The target is a polymerase beta nucleotidyltransferase domain-containing protein from unclassified Deltaproteobacteria.

Target sequence: MDAMKDRFISPETRRSIADMARKRGLSLVVLFGSVAANAARPDSDIDIAVKFGDGDSGLPRILEVQEEISGLFQGREVDLSVLDRADPLFMKKIAEQCEFLYAEPGEAAAFLLTAFRRYQDHRKYLDMEREFAADYVKRIAS

Starting minibinder sequence: QLEELIEKLFEAAEEAEDEEELIEVIQAFLDEYDEADYDDDDSDMMFASIHSIVSEFYARNDSR

Every structure and every shift in binding described here is a computed prediction, not a measurement.

What does Glu19Lys/Ile26Val/Leu30Phe/Tyr38Glu do to the starting binder? The variant is predicted to bind far more weakly, and the starting design remains the incumbent. Originally, binder Glu19 hydrogen-bonds to the backbone of target Gly106 and Leu30 rests against target Phe116, while Ile26 and Tyr38 only graze the surface. The variant cannot be placed reliably on the target, so the contacts do not show which change is responsible.

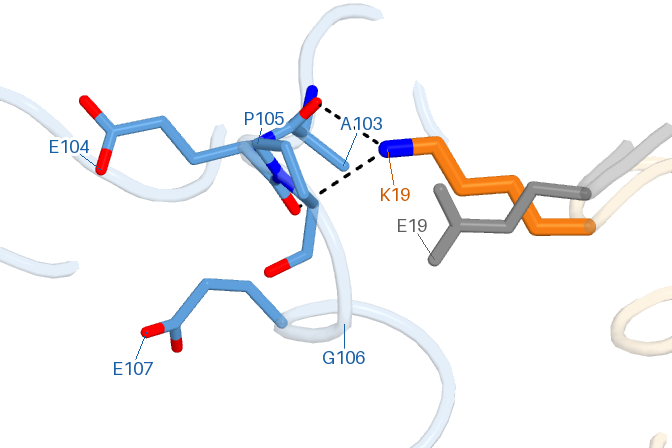
Glu19Lys is shown near target Pro105, Gly106 and Glu107, with the old side chain gray, the new one orange and target residues blue. Throughout, dashed lines are the polar contacts of just the one model drawn; the text goes by what most predictions agree on, which may be fewer bonds.

How does Asp34Asn fare? It underperforms heavily in silico and is dropped. Asp34, on the binder's second helix, forms a salt bridge with target Lys92 and touches Phe116, although it also lies near the negatively charged target Glu96. Asparagine is similar in size but neutral, and no dependable binding mode emerges with it. The attraction to Lys92 probably outweighs any repulsion from Glu96.

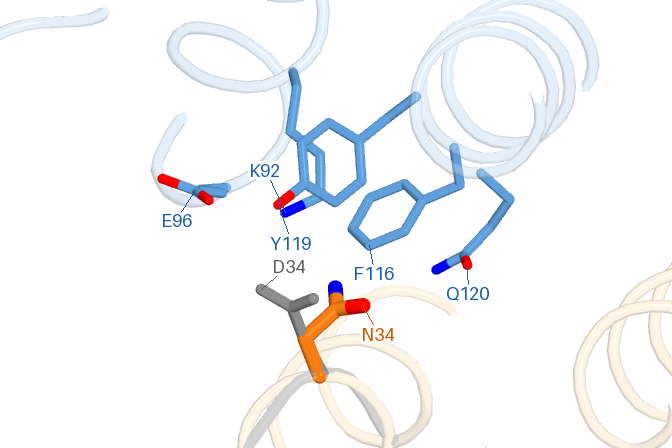
Asp34Asn is laid onto the earlier design's pose beside target Lys92, Glu96 and Phe116.

What about Leu30Phe alone? This variant is predicted to bind far more tightly and becomes the incumbent. Where leucine on the second helix meets only target Phe116, the larger ring also reaches Leu113. Binder Val54 gains contact with Leu113 too, and binder Tyr58 settles against target Ala109 while losing its hydrogen bond to Gly106. Fuller coverage of this hydrophobic patch is a likely reason for the gain.

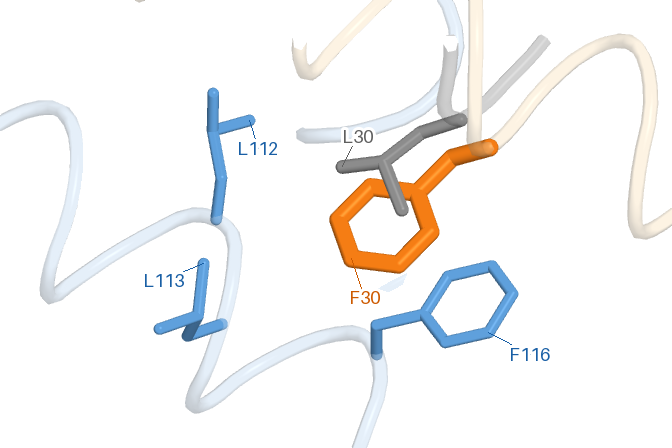
Leu30Phe is shown with target Leu112, Leu113 and Phe116.

What follows from Ile26Glu/Gln27Trp/Asp40Trp/Asp44Trp? Predicted binding is far weaker, so the incumbent stays. In the incumbent, Ile26 nestles among target Ala109, Leu112 and Leu113, Gln27 hydrogen-bonds to the backbone of target Cys98, and Asp40 and Asp44 meet target Lys124, the latter through a salt bridge. The variant has no trustworthy pose. A charge in the nonpolar patch, crowding by tryptophans or removal of the salt bridge could each contribute.

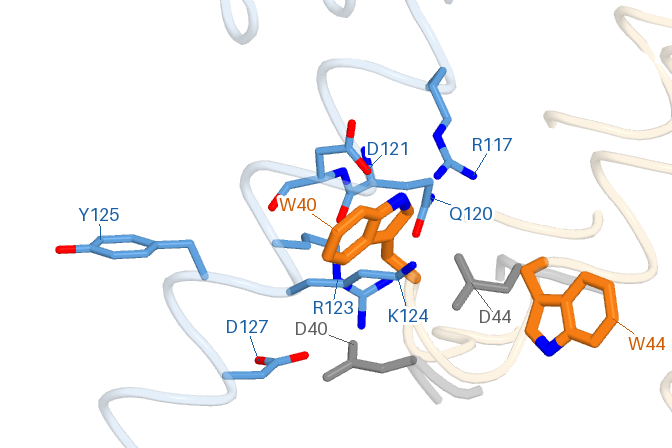
Asp40Trp and Asp44Trp are laid onto the earlier design's pose near target Gln120, Lys124 and Asp127.

How does Ile26Met compare? It performs about the same in silico and is not kept. Methionine covers target Ala109, Leu112 and Leu113 just as isoleucine does, although binder Val54 slips away from Leu113. This second-helix site seems to accept a more flexible hydrophobic side chain without profiting from it.

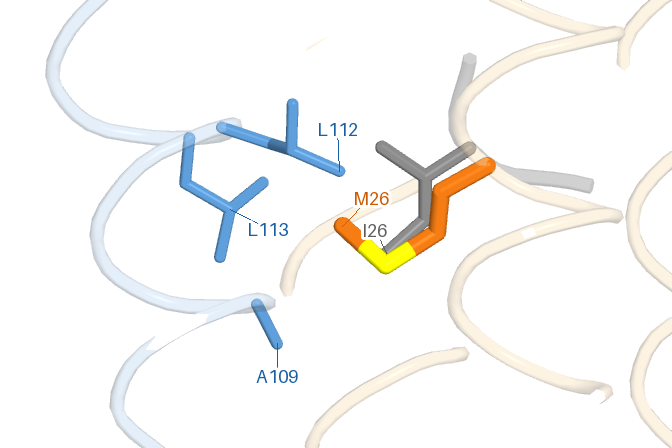
Ile26Met is shown with target Ala109, Leu112 and Leu113.

What is the effect of Phe30Ile/Tyr33Phe/Asp40Tyr? The variant outperforms the incumbent in silico and replaces it. Ile30 keeps target Phe116 but gives up Leu113, while Phe33 leans on Phe116 where tyrosine only brushed target Gln120. On the third helix, Tyr40 retains target Lys124, adds Gln120 and Asp121, and hydrogen-bonds to the latter. It also removes a negative charge near target Asp127.

Elsewhere, binder Ser43 meets Phe116, Val54 moves from target Leu113 to Ala109, and Tyr58 regains its bond to target Gly106. The new contacts may more than repay the loss of the ring at position 30, but no single change can take the credit.

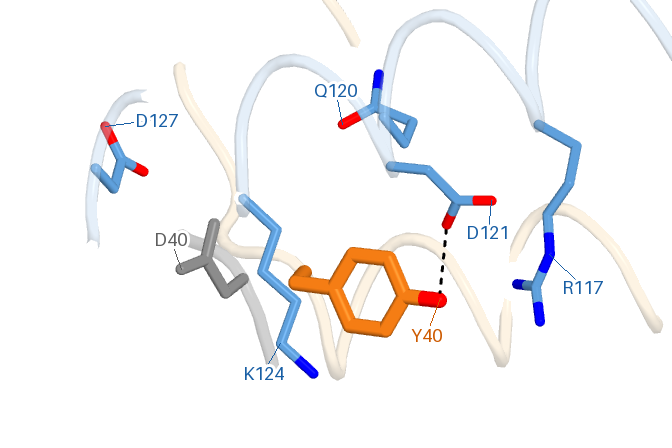
Asp40Tyr is shown with target Gln120, Asp121, Lys124 and Asp127.

Where does Phe47Tyr/His51Gln/Tyr58Phe lead? Predicted binding is essentially unchanged, and the incumbent holds. All these changes lie on the third helix. Tyr47 covers target Leu113, Phe116 and Arg117 as phenylalanine does, and Gln51 sits more firmly on Leu113 than histidine. Phe58 stays against target Gly106 but lacks the hydroxyl for a hydrogen bond. The effects may be small, or they may cancel.

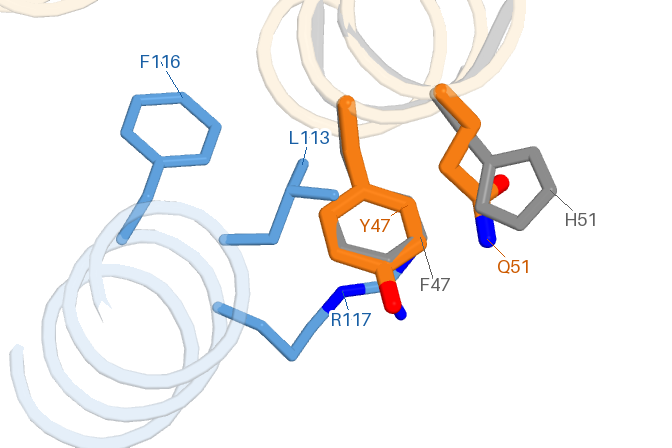
Phe47Tyr and His51Gln are shown with target Leu113, Phe116 and Arg117.

And Phe47Tyr by itself? It roughly matches the incumbent in silico and is not adopted here. Either ring lies across target Leu113, Phe116 and Arg117, which suggests that the aromatic surface does the work and the added hydroxyl is simply tolerated.

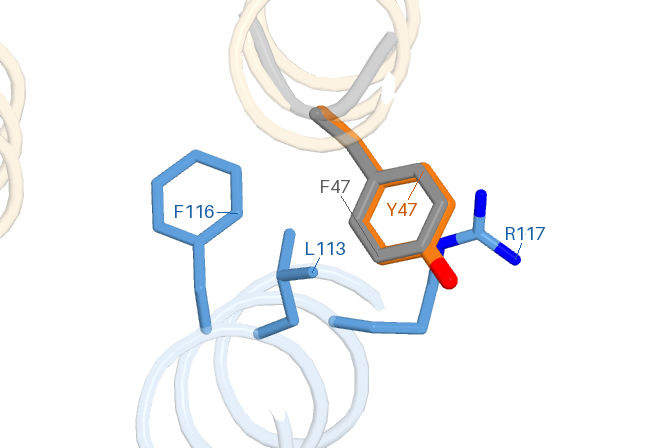
Phe47Tyr is shown with target Leu113, Phe116 and Arg117.

What comes of Asp37Gly/Phe47Tyr/Asn61Met? The variant is predicted to bind about as tightly as the incumbent, which stays. Glycine in the binder's loop removes the salt bridge to target Arg123, and binder Tyr40 loses its packing against target Asp121. Tyr47 keeps the same neighbours, and position 61 has no lasting contact with either side chain. The Arg123 salt bridge appears dispensable in this setting.

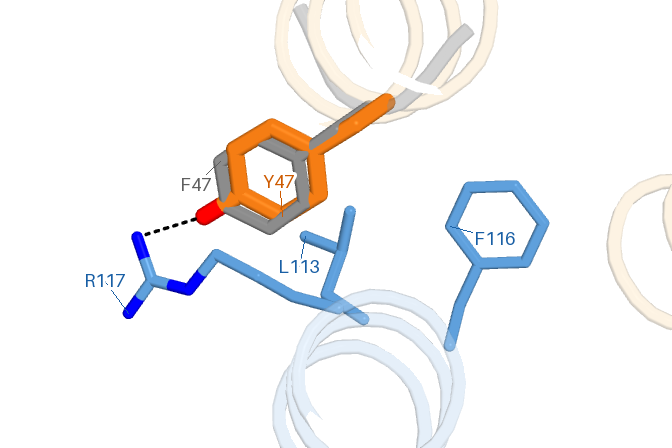
This variant's Phe47Tyr change is shown beside target Leu113, Phe116 and Arg117.

How does the binder respond to Ile30Met/Asp37Tyr/Tyr40Lys? It is predicted to bind much more weakly, and the changes are discarded. Met30 adds target Leu112 to its Phe116 contact, but Tyr37 only skims target Arg123, the former salt-bridge partner. Lys40 loses target Gln120 and Asp121, hydrogen bond included, and touches only the like-charged Lys124. Since losing Asp37 was tolerated before, Lys40 is a reasonable suspect, though it is not tested alone.

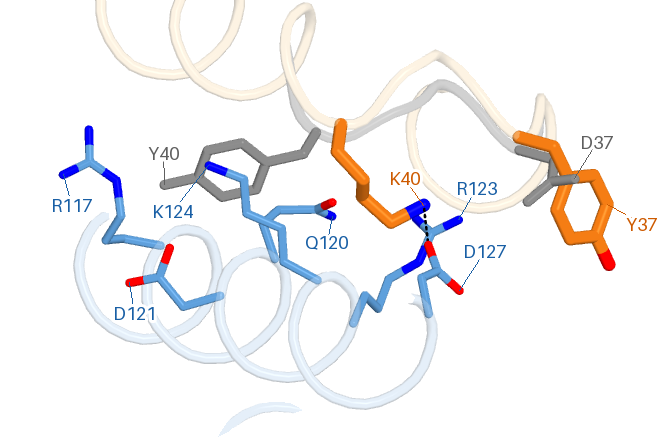
Tyr40Lys and Asp37Tyr are shown with target Gln120, Asp121, Arg123 and Lys124.

What happens with Ile23Leu/Ile30Met/Phe33Leu? This variant underperforms by a wide margin in silico and is set aside. Leu23 keeps target Phe100, Ala108, Ala109 and Leu112, Met30 again adds Leu112, and Leu33 still meets target Phe116. Farther away, binder Tyr40 loses its hold on target Gln120 and Asp121, while binder Gln27 and Tyr38 gain hydrogen bonds. Repacking the second helix may unsettle Tyr40, but these mixed contacts do not fully explain so large a drop.

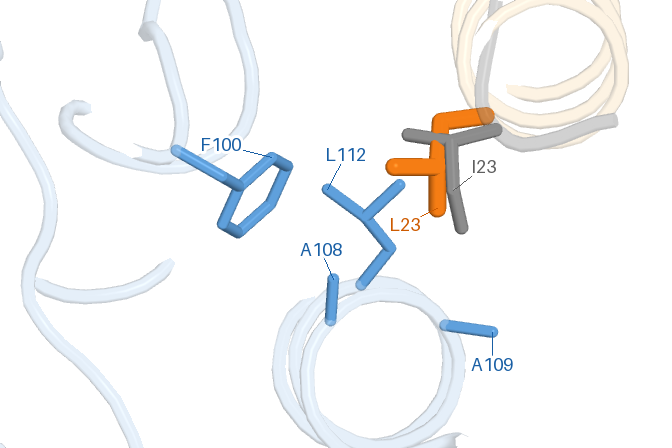
Ile23Leu is shown with target Phe100, Ala108, Ala109 and Leu112.

How does Ile23Asn/Gln27Met/Phe47Tyr/Ile50Met perform? It is predicted to bind more tightly, and all four changes pass into the new incumbent. Asn23 retains only target Leu112, giving up Phe100, Ala108 and Ala109. Met27 adds target Cys98 to its Leu112 contact, Met50 extends from target Leu113 to Phe116, and Tyr47 keeps its neighbours. Binder Ile26 and His51 also close in on Leu113. As Phe47Tyr alone was neutral, the gain probably comes from the other changes, perhaps through the longer reach of the methionines.

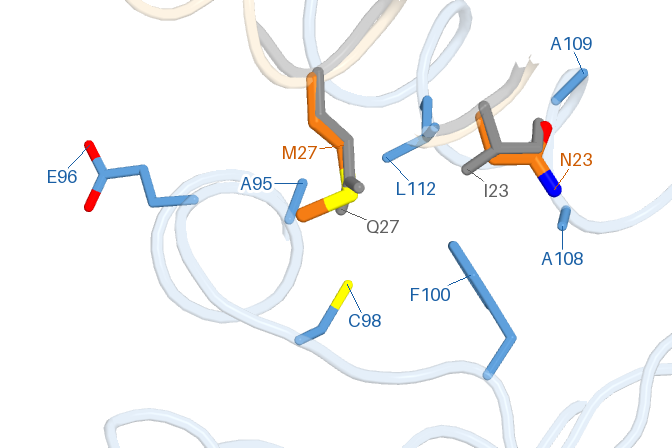
Ile23Asn and Gln27Met are shown with target Cys98, Phe100, Ala109 and Leu112.

What does Asp42Leu bring? Modelled binding is far weaker, so aspartate stays. Asp42, on the third helix, makes no persistent contact, whereas leucine reaches target Phe116, as does binder Phe29. Meanwhile binder Glu19 loses its bond to target Gly106, Met27 leaves target Cys98, and Tyr40 leaves target Lys124. The extra packing in the centre seems to come at the expense of the edges.

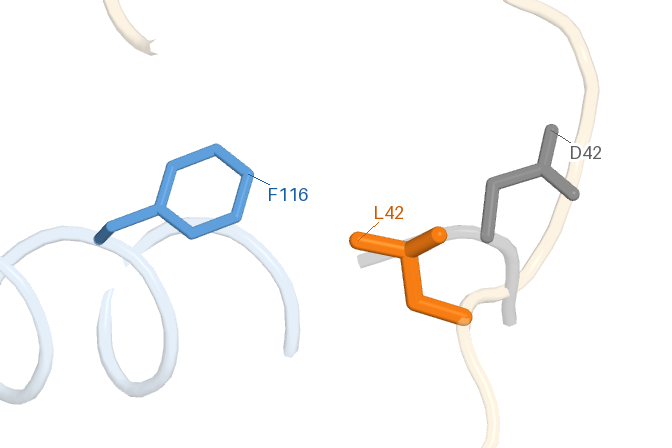
Asp42Leu is shown beside target Phe116, with the old binder laid onto the new pose.

How does His51Gln do alone? It draws about level in silico, and histidine is retained. His51 rests on target Leu113, which glutamine only grazes. In the earlier background glutamine made the closer contact, also with no net effect, so this contact probably matters little.

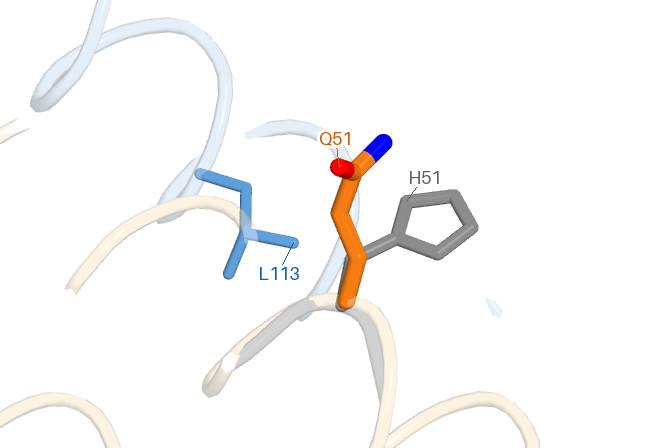
His51Gln is shown with target Leu113.

What results from Asn23Ser/Phe29Gln/Ser43Ala/Tyr58Phe? The variant is predicted to bind far more weakly and is not carried forward. The shorter Ser23 loosens the contact with target Leu112, and Phe58 loses the hydrogen bond to target Gly106. Ala43 preserves serine's contacts with target Phe116 and Gln120, while position 29 has no steady partner before or after. Tyr58Phe was tolerated in another combination, so the missing bond may not be the whole explanation.

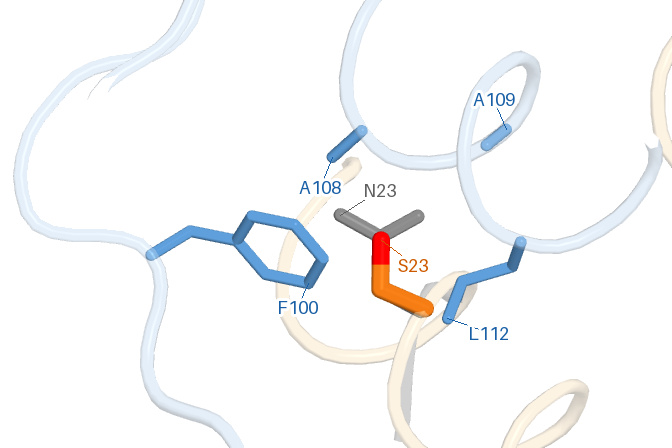
Asn23Ser is shown with target Phe100, Ala108, Ala109 and Leu112.

Where does Ile26Leu/Met46Phe/Tyr58Phe stand? It underperforms severely in silico, leaving the incumbent in place. Ile26 sits against target Leu112 and Leu113, but leucine makes only glancing contact with Ala109 and Leu113. Phe46 loses methionine's contact with target Phe116, and Phe58 touches target Pro105 and Gly106 without the hydrogen bond. The whole binder shifts, taking its Phe33 off Phe116 and pairing its Asp34 with target Arg123. Side-chain shape, beyond hydrophobicity, appears to matter here.

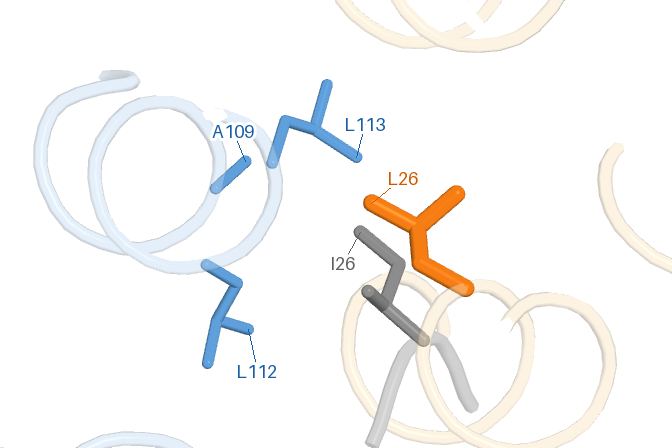
Ile26Leu is shown with target Ala109, Leu112 and Leu113.

What about Phe33Trp/Tyr40Trp/Ser43Ile? This variant is predicted to bind more weakly and is rejected. The tryptophans gain no partners: Trp33 meets target Phe116 and Trp40 meets target Lys124, just as the smaller rings do in this incumbent. Ile43 keeps target Gln120 but loses Phe116. The added bulk may fit less well, though the individual effects cannot be separated.

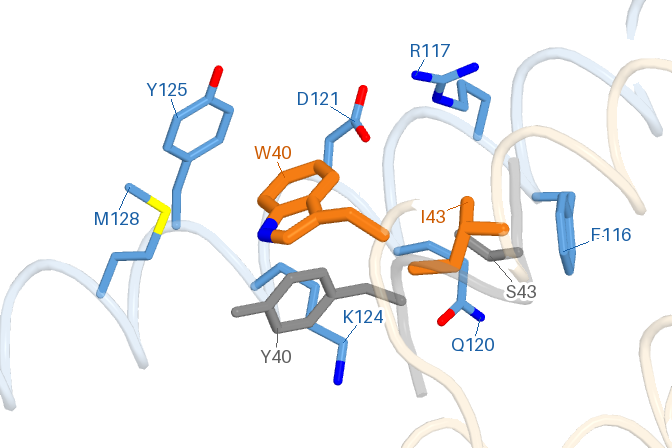
Tyr40Trp and Ser43Ile are shown with target Phe116, Gln120 and Lys124.

What is the effect of Ile53Ala? Predicted binding hardly moves, and the incumbent stays. Neither side chain at this third-helix position engages the target consistently. Binder Ile30 picks up target Leu112 while Ile26 lets go of target Leu113, an apparently even exchange.

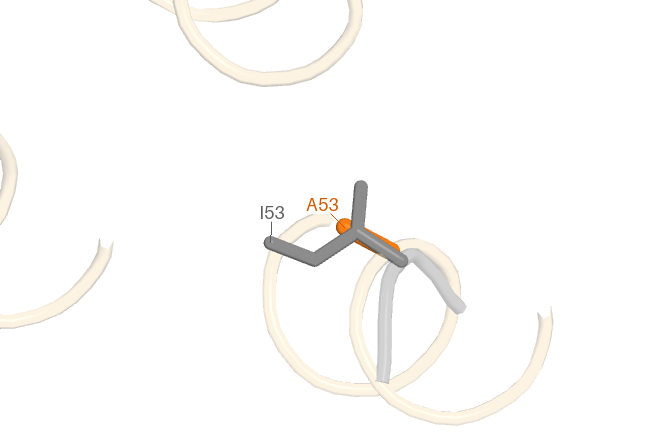
Ile53Ala is shown with no target residue close enough to be drawn.

How does Glu19Gln/Ile30Leu/Ser43Gln/Met50Leu fare? It is predicted to bind far more weakly and is dropped. In the incumbent, Glu19 bonds to the backbone of target Gly106, while Ile30, Ser43 and Met50 all touch target Phe116. No reliable complex emerges for the variant. Reshaping several neighbours of Phe116 at once may spoil the fit, but the lost charge at position 19 could also matter.

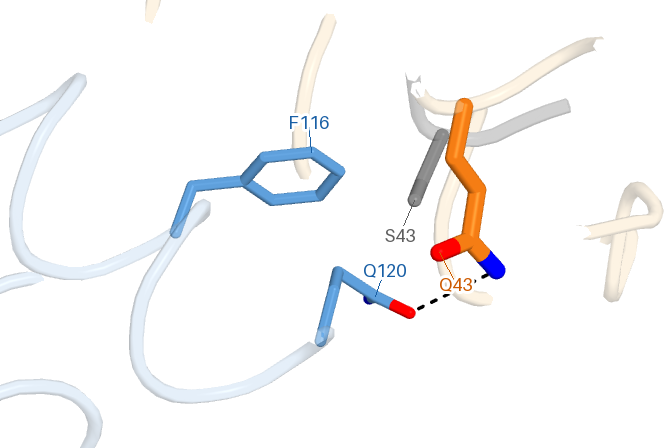
Ser43Gln is shown with target Phe116 and Gln120.

The best design overall carries Ile23Asn/Gln27Met/Leu30Ile/Tyr33Phe/Asp40Tyr/Phe47Tyr/Ile50Met. It is predicted to bind far more tightly than the starting design, and its interface is modelled with confidence.

Final sequence: QLEELIEKLFEAAEEAEDEEELNEVIMAFIDEFDEADYDYDDSDMMYASMHSIVSEFYARNDSR

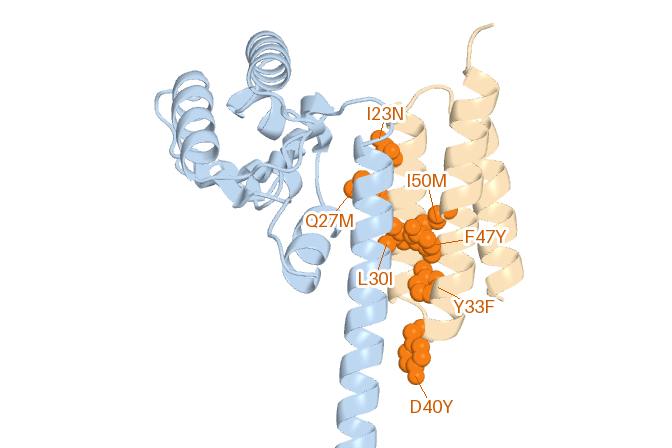
The whole final complex is shown with the target pale blue, the binder pale orange and side chains that differ from the start as orange spheres.

The predictions favor a binder that closely covers target Leu112, Leu113 and Phe116 with hydrophobic side chains from two helices. On the binder's second helix, that means isoleucine or methionine at 26, methionine at 27, and either phenylalanine at 30 or isoleucine there together with Phe33 and Tyr40. On the third, it means phenylalanine or tyrosine at 47, methionines at 46 and 50, and a small residue such as serine at 43. Only Leu30Phe is shown to help by itself; the other gains come in combinations.

Around this core, the predictions favor keeping the charge of binder Asp34 opposite target Lys92, tyrosine at 40 beside target Lys124, and aspartate rather than leucine at 42. The best design also holds the backbone of target Gly106 through Glu19 and Tyr58, while binder positions 37, 51, 53 and 61 appear more forgiving. The predictions disfavor combinations that put a charge at 26, lysine at 40, methionine at 30, larger residues at 43 or several tryptophans along the interface, and they disfavor extra central packing when it costs the contacts at the edges.